# Designing an antibody Fv against a HicB-like antitoxin

The target was a HicB-like antitoxin domain-containing protein from Exiguobacterium: MQKFKYYAVITPDLEDGGFLVRFPDLENVYTEGETLLESVKHAEEVLESMLEVMIDYNDEFSPPSPVSEITIAEGESLVAVEVNVTPKGTTGDFRR

The starting binder was an antibody Fv: VH: EVQLQESGPSLVKPSQTLSLTCSVTGDSIYSGFWSWIRKFPGNKLEYMGYILKSGLTMYHPSLKSRISITRDTSKNQHYLQLSSVTTEDTATYYCANYNFNYWGEGTLVTVSA VL: DIVLTQSPATLSVTPGDSVSLSCRASQSVGSNLHWYQQKSHESPRLLIKYASKLVSGIPSRFSGSGSGTDFTLSINSVETEDFGMYFCQQPNIASVTFGGGTKLEIK

The predicted pose of the binder on its target:
Amino acid sequence: MQKFKYYAVITPDLEDGGFLVRFPDLENVYTEGETLLESVKHAEEVLESMLEVMIDYNDEFSPPSPVSEITIAEGESLVAVEVNVTPKGTTGDFRR
Amino acid sequence: EVQLQESGPSLVKPSQTLSLTCSVTGDSIYSGFWSWIRKFPGNKLEYMGYILKSGLTMYHPSLKSRISITRDTSKNQHYLQLSSVTTEDTATYYCANYNFNYWGEGTLVTVSA
Amino acid sequence: DIVLTQSPATLSVTPGDSVSLSCRASQSVGSNLHWYQQKSHESPRLLIKYASKLVSGIPSRFSGSGSGTDFTLSINSVETEDFGMYFCQQPNIASVTFGGGTKLEIK
């Protein structure tokens, strides 16, 4: 089991309502929610799932940036998201 | 090696629901992330949405009122339903993995009277 | 949605020519842009991820460059197997979009 902690940026969706979630260090990891609290829950789910599959496929991904390096716009929220991922022995390092 | 294969009817009448299955086969334990994409005549690709192992879905905003993606993890399958189809939904439908480096072969679905 | 505009729509070349294909995003995507090749009767194949990272198994004559809104796929010395469709993609899974494609065809 590995512990990962990344910052998510949550942005109100002024056109469609709700909130959009992105991870500055994980450019392919996004989700949304109808409320801010739901968006945080979805951020945890998508981060865990995406890290799981990236580890399973031995894909590269960036380490987390310090909070001081993350810039957010007015109206955005910054949230620390912590997840635990259990590596699957059958998929690790097959590329090596 | 992971393989993805789409299946379902090739002809659907307007106003009906298009239903497709993506079957995942190969040596991997498929655990994570399933996407649907379609390619219209004229080679335009449109991302339709995804479903996670947890059941969390995300759909293209233009499709939200008509689309449902579901899965059965015990069968390594995920499913696309698109309701109230019109001839504009005629396309080749693909399933793909999270980073789009494995795609199914695609299945052409024609919507016509 | 982020609109990706590819140009030209069709590029006619002779094998051995070097070419560049353009993709422009309606707003910045950073380096978060991928390139795909699709030959007739085949599914798309990922060539370049994150603007410039060549996918394992793809020939080194393919390269990508750009960031923000302007991106380029380059093919150094086109081979006969390179003819087909090329798509750019921004993979923001909230609103994943593809470009309209460039057809690379033999002159």

Numbering runs sequentially along each chain, without an antibody numbering scheme. Binder residues carry VH or VL, and unprefixed residues belong to the target. Every structure and outcome here was computed, and none was measured.

The site combined a helical face running from H42 to Y57, a strand carrying Y30, T31 and E32, and loops bearing E27, N28 and D59. It offered hydrophobic side chains such as V46, M50 and V53 among many acidic ones. At the start, VH covered the helical face and part of the strand, while VL lay mainly along E27 to Y30. Each design was built on, and compared with, the best one so far, called the baseline.

## 1. VH L52I

With VH L52I, predicted binding improved. The leucine in CDR-H2 had rested on helix residues V46 and S49, and isoleucine kept both while also reaching E45. Isoleucine branches closer to the backbone, which may have fitted this stretch of helix better. The substitution was carried forward.

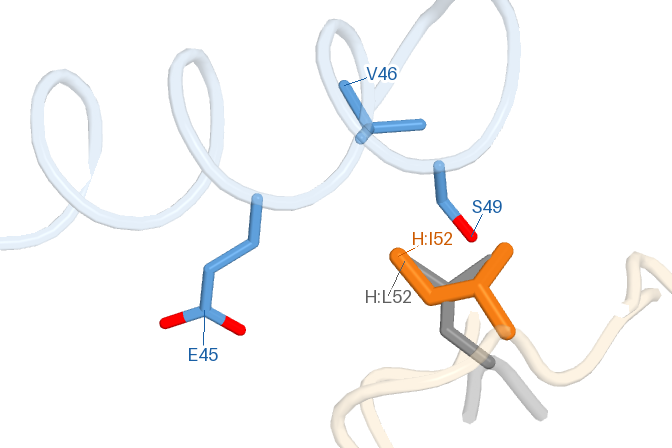
VH L52I beside target E45, V46 and S49, with the old side chain gray, the new one orange and the target's residues blue. These views use one predicted model apiece and draw its polar contacts as dashes; only those that persist from model to model count as bonds in the text.

## 2. VH M58L

The predicted effect of VH M58L was stronger binding. Both side chains at this CDR-H2 position lay across strand residues Y30, T31 and E32, and VH Y50 gained a hydrogen bond to T31. Leucine has fewer rotatable bonds than methionine, so it may have covered the same surface with less loss of freedom. It joined the baseline.

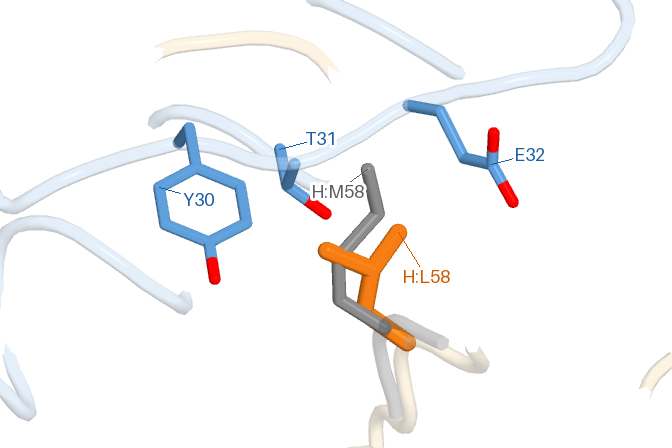
VH M58L beside target Y30, T31 and E32.

## 3. VH K53Y and VH S54Y

The variant with VH K53Y and VH S54Y underperformed the baseline in predicted binding. In CDR-H2, VH K53 had formed salt bridges with E48 and E52, whereas its replacement only grazed S49. VH Y54 lay against E45 and E48 and hydrogen-bonded to E48, in place of the serine's bond to E45. VH I52 also lost V46. Removing a positive charge beside an acidic helix was a plausible cost, but neither substitution was tested alone. Both were dropped.

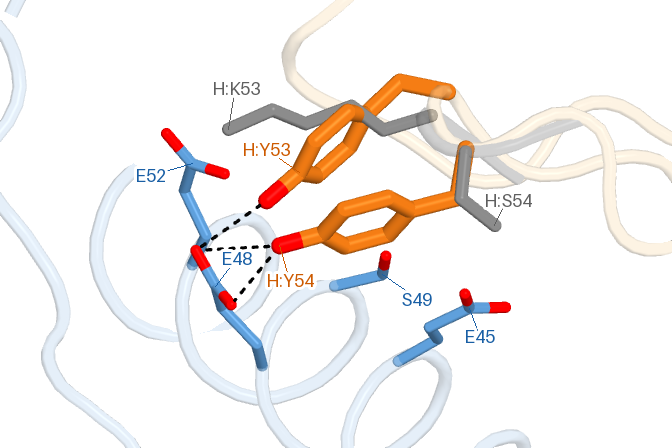
VH K53Y and VH S54Y beside target E45, E48, S49 and E52.

## 4. VL A94M

VL A94M had essentially no effect on predicted binding. The CDR-L3 alanine had made no steady contact, and the longer methionine reached L20 on a target strand. However, VH F33 lost V46, and VH Y50 lost its packing with Y30 and its bond to T31. Gains and losses may have cancelled, and the baseline stayed as it was.

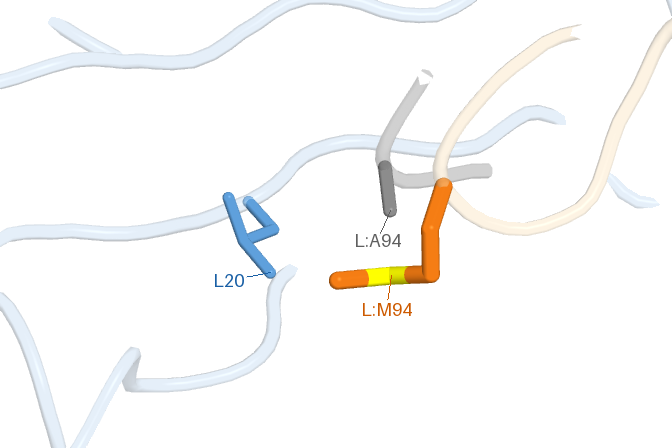
VL A94M beside target L20.

## 5. VH Y30F

With VH Y30F, the binder's modelled hold on the target was about the same. Neither ring at this CDR-H1 position touched the target steadily, so the hydroxyl had no evident interface role to lose. VH Y50 slipped off the target's own Y30 at no apparent cost. The substitution was not kept.

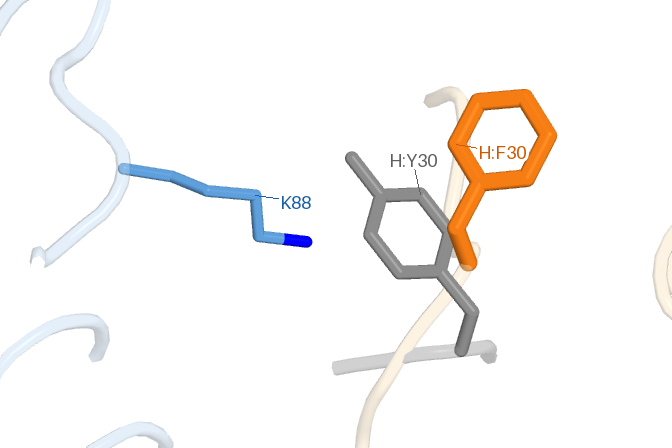
VH Y30F with target K88.

## 6. VH L58M and VL Y50I

With VH L58M and VL Y50I, predicted binding weakened. The restored methionine still covered Y30, T31 and E32, but the VH Y50 bond to T31 disappeared, as did the contact between VH F33 and V46. In CDR-L2, isoleucine leaned on E27 where tyrosine had brushed N28. Design 2 suggested that the return to methionine explained at least part of the decline, leaving the isoleucine's share unknown. Neither was retained.

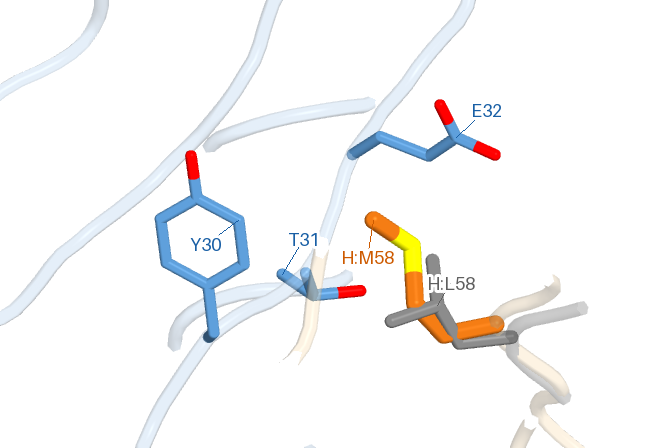
VH L58M beside target Y30, T31 and E32.

## 7. VH D27S and VL Y50M

The computed effect of VH D27S with VL Y50M was weaker binding. The CDR-H1 aspartate had hydrogen-bonded to Y57 and formed a salt bridge with K88, and the shorter, neutral serine did neither. VL M50 lost the tyrosine's light contact with N28. The missing charge pair was a plausible cause, although the substitutions were not separated. Both were discarded.

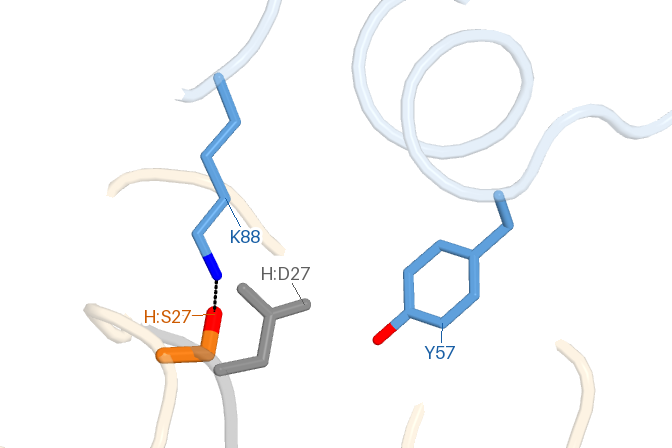
VH D27S with target Y57 and K88.

## 8. VL N32H

The VL N32H variant outperformed the baseline in predicted binding. The CDR-L1 asparagine had rested against E27, and histidine added a hydrogen bond to it. VL H34 also bonded to E27, while VL Y50 and VL P91 closed in on it. Surrounding this loop glutamate with donors and packing partners apparently outweighed the loss of the VH Y50 bond to T31 and the VH Y102 contact with Y57. The histidine was carried forward.

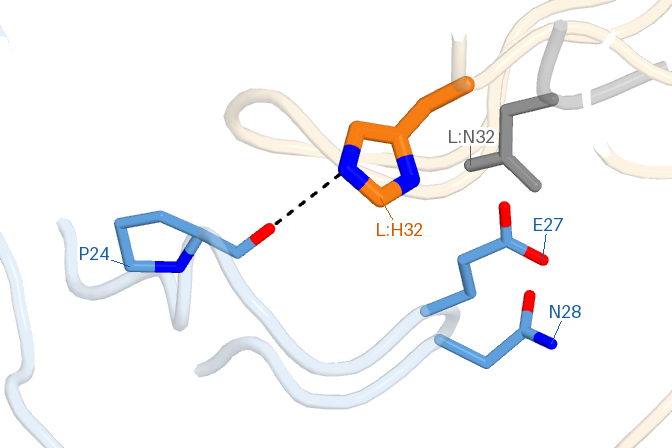
VL N32H with target P24, E27 and N28.

## 9. VH F100H

VH F100H was unfavorable for predicted binding. The CDR-H3 phenylalanine had sat against N28, but histidine lay against V53 and Y57 in a shifted binding pose. VH Y98 lost V53 and M54, and new CDR-H1 and CDR-H2 contacts with the helix did not compensate. The larger, less polar ring may have helped position the loop, and it stayed.

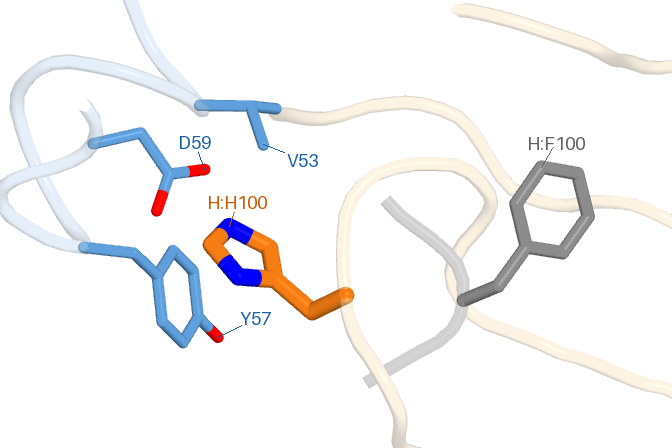
VH F100H with target V53, Y57 and D59, the old binder laid onto the new pose.

## 10. VH F33I

With VH F33I, the modelled hold on the target loosened greatly. The CDR-H1 phenylalanine had covered V46 and M50, whereas isoleucine touched S49 and M50. The pose shifted, and VL P91 lost its backbone hydrogen bond with N28. Since both side chains are hydrophobic, the ring's size and flat shape probably mattered in seating the Fv. The substitution was rejected.

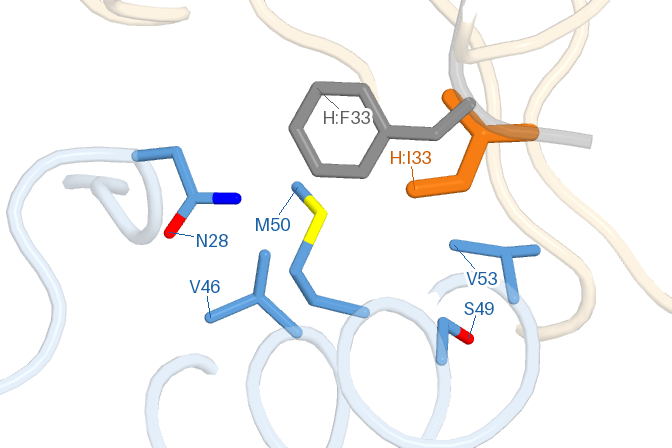
VH F33I with target N28, V46, S49, M50 and V53.

## 11. VH L58A

With VH L58A, predicted binding weakened. Alanine only skimmed Y30 and T31 and no longer reached E32. Contacts elsewhere rearranged, with VH Y47 meeting Y30 and VL V96 leaving it. Taken with design 2, this suggested that the strand favored a side chain bulkier than alanine and more compact than methionine. Leucine remained.

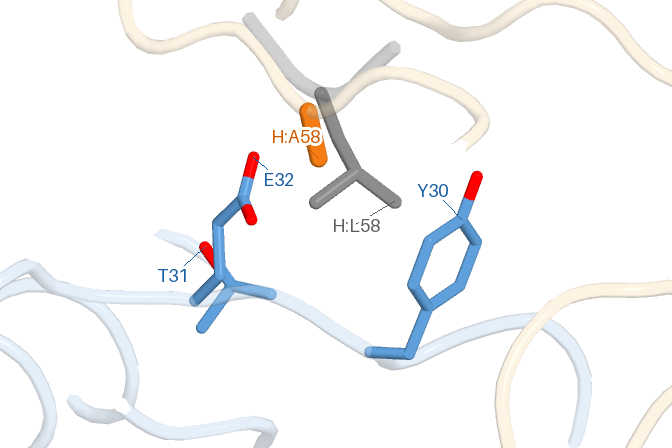
VH L58A beside target Y30, T31 and E32.

## 12. VL P91L

The predicted effect of VL P91L was stronger binding. This CDR-L3 position kept its backbone hydrogen bond with N28 but gave up packing against E27. Elsewhere, VH Y50 reached V46, and the VH Y98 backbone bonded to N28. Leucine made no new contact itself, so the benefit may have been indirect, with the removal of proline's backbone constraint letting nearby loops settle. It entered the baseline.

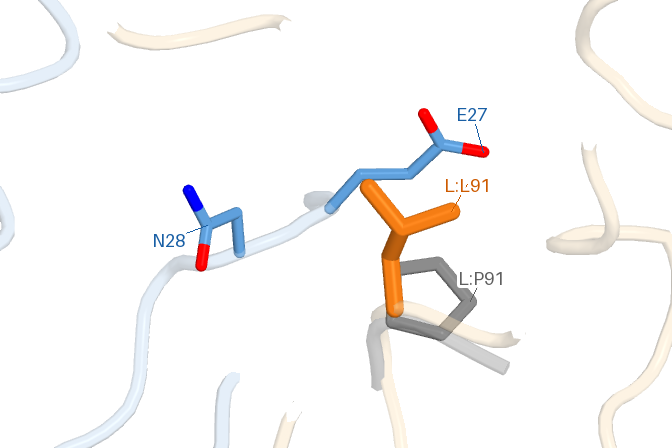
VL P91L beside target E27 and N28.

## 13. VL A94M

On this baseline, the VL A94M variant roughly matched it in predicted binding. Alanine had lightly touched Y30, while methionine extended to L20 and R22, and VL Y50 gained a hydrogen bond to E27. The contacts did not explain why these additions brought no clear benefit. The baseline was unchanged.

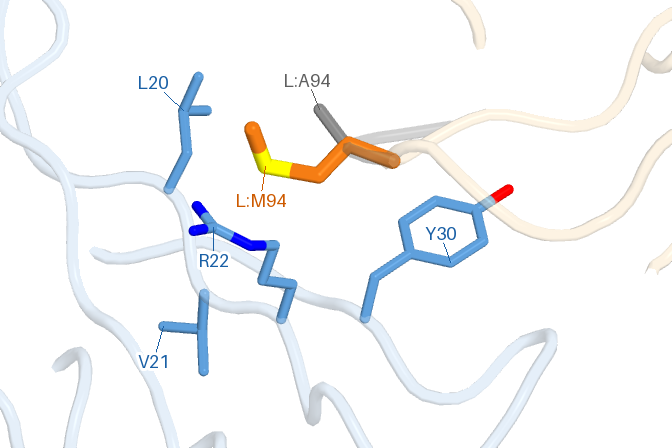
VL A94M with target L20, V21, R22 and Y30.

## 14. VH Y98K and VL A94M

VH Y98K with VL A94M was strongly unfavorable for predicted binding. The CDR-H3 tyrosine had spread across M50, V53, M54, Y57 and D59, hydrogen-bonding to D59 and, through its backbone, to N28. Lysine kept only M50. VL M94 reached L20, R22 and Y30, but VL H34 and VL Y50 lost interactions with E27. Because VL A94M alone had been neutral, suspicion fell mainly on the lysine. Neither was kept.

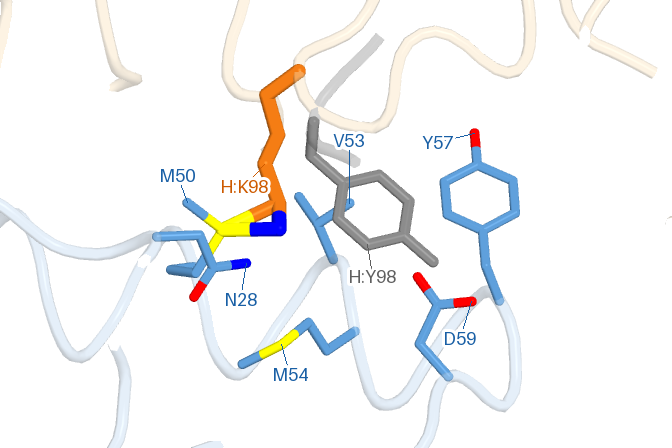
VH Y98K with target N28, M50, V53, M54, Y57 and D59.

## 15. VH Y98K

With VH Y98K alone, the modelled hold loosened, though less severely than in design 14. Lysine again touched only M50 and formed no salt bridge with D59. A slender, charged chain apparently could not replace a broad ring on this largely hydrophobic patch. The losses at E27 did not recur, which may explain the milder decline. Tyrosine stayed.

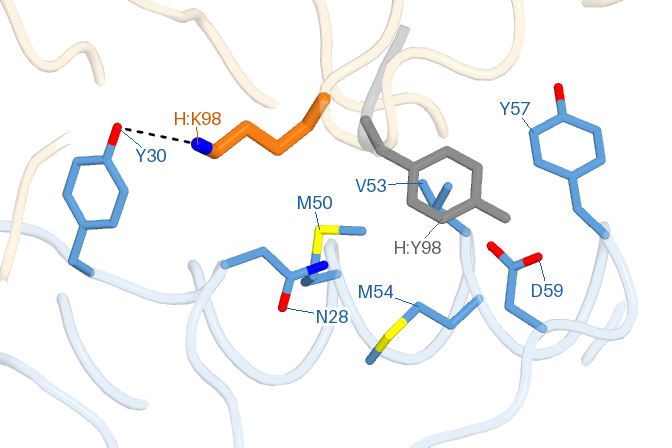
VH Y98K with target N28, Y30, M50, V53, M54, Y57 and D59.

## 16. VH N99L

With VH N99L, predicted binding weakened. The CDR-H3 asparagine had hydrogen-bonded to D59, which a leucine side chain cannot do. Leucine settled against V53 and Y57 instead, while its neighbor VH Y98 lost V53 and M54. The new packing thus seemed to cost a polar bond and compete with the tyrosine. The substitution was dropped.

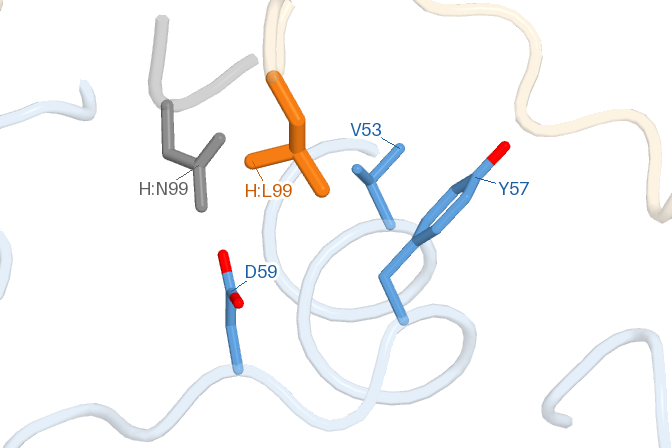
VH N99L with target V53, Y57 and D59.

## 17. VL A94M and VL V96S

The predicted effect of VL A94M with VL V96S was stronger binding. In CDR-L3, methionine lay against L20, Y30 and E32, where alanine had only brushed Y30. Serine stayed against Y30 but lacked the backbone hydrogen bond that valine had made to it. VL H32 exchanged its bond to E27 for one to the P24 backbone.

VL A94M alone had been neutral on the same baseline, so the gain appeared to need the serine. The smaller residue may have made room for the methionine to settle, but VL V96S was never tested alone. Both were kept.

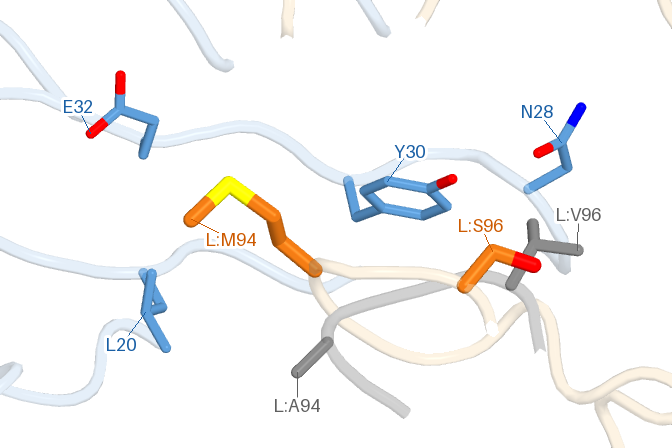
VL A94M and VL V96S with target L20, N28, Y30 and E32.

## The resulting design and the target's preferences

Design 17 was the best overall, carrying VH L52I and M58L with VL N32H, P91L, A94M and V96S. Its predicted binding was far better than that of the starting Fv, and its interface was modelled with confidence.

Its sequences were: VH: EVQLQESGPSLVKPSQTLSLTCSVTGDSIYSGFWSWIRKFPGNKLEYMGYIIKSGLTLYHPSLKSRISITRDTSKNQHYLQLSSVTTEDTATYYCANYNFNYWGEGTLVTVSA VL: DIVLTQSPATLSVTPGDSVSLSCRASQSVGSHLHWYQQKSHESPRLLIKYASKLVSGIPSRFSGSGSGTDFTLSINSVETEDFGMYFCQQLNIMSSTFGGGTKLEIK

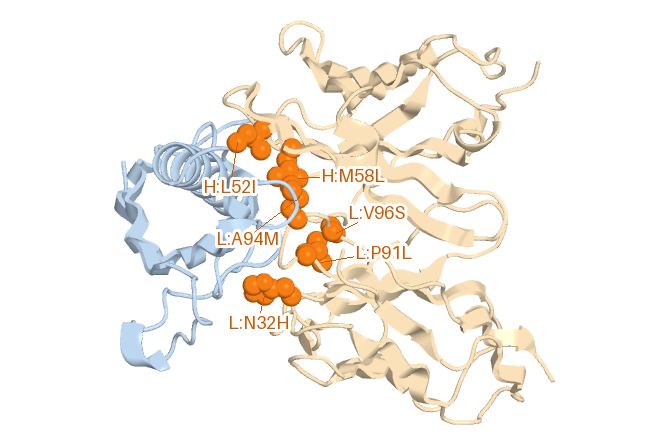
The whole final complex, with the target pale blue, the binder pale orange and side chains that differ from the start as orange spheres.

On the helical face, the predictions favored aromatic rings at VH F33 and VH Y98, covering the hydrophobic patch around M50, with phenylalanine also retained at VH F100. They favored branched aliphatic side chains in CDR-H2: VH I52 against V46 and VH L58 across the strand at Y30.

The surrounding acidic residues were best met by donors or positive charges. VH N99 bonded to D59, VH K53 paired with E52, and VL H32 and VL H34 engaged the loop around E27. In CDR-L3, the models preferred VL L91 beside N28, and favored VL M94 near L20 only when accompanied by VL S96.

The predictions argued against replacing the central aromatic rings with the smaller or more polar residues tried, shrinking VH L58, or trading the polar partner of D59 for hydrophobic bulk. Paired substitutions also cautioned, less conclusively, against removing the charges at VH K53 and VH D27. Extra contacts alone were a poor guide, since several designs gained them while disturbing those already in place.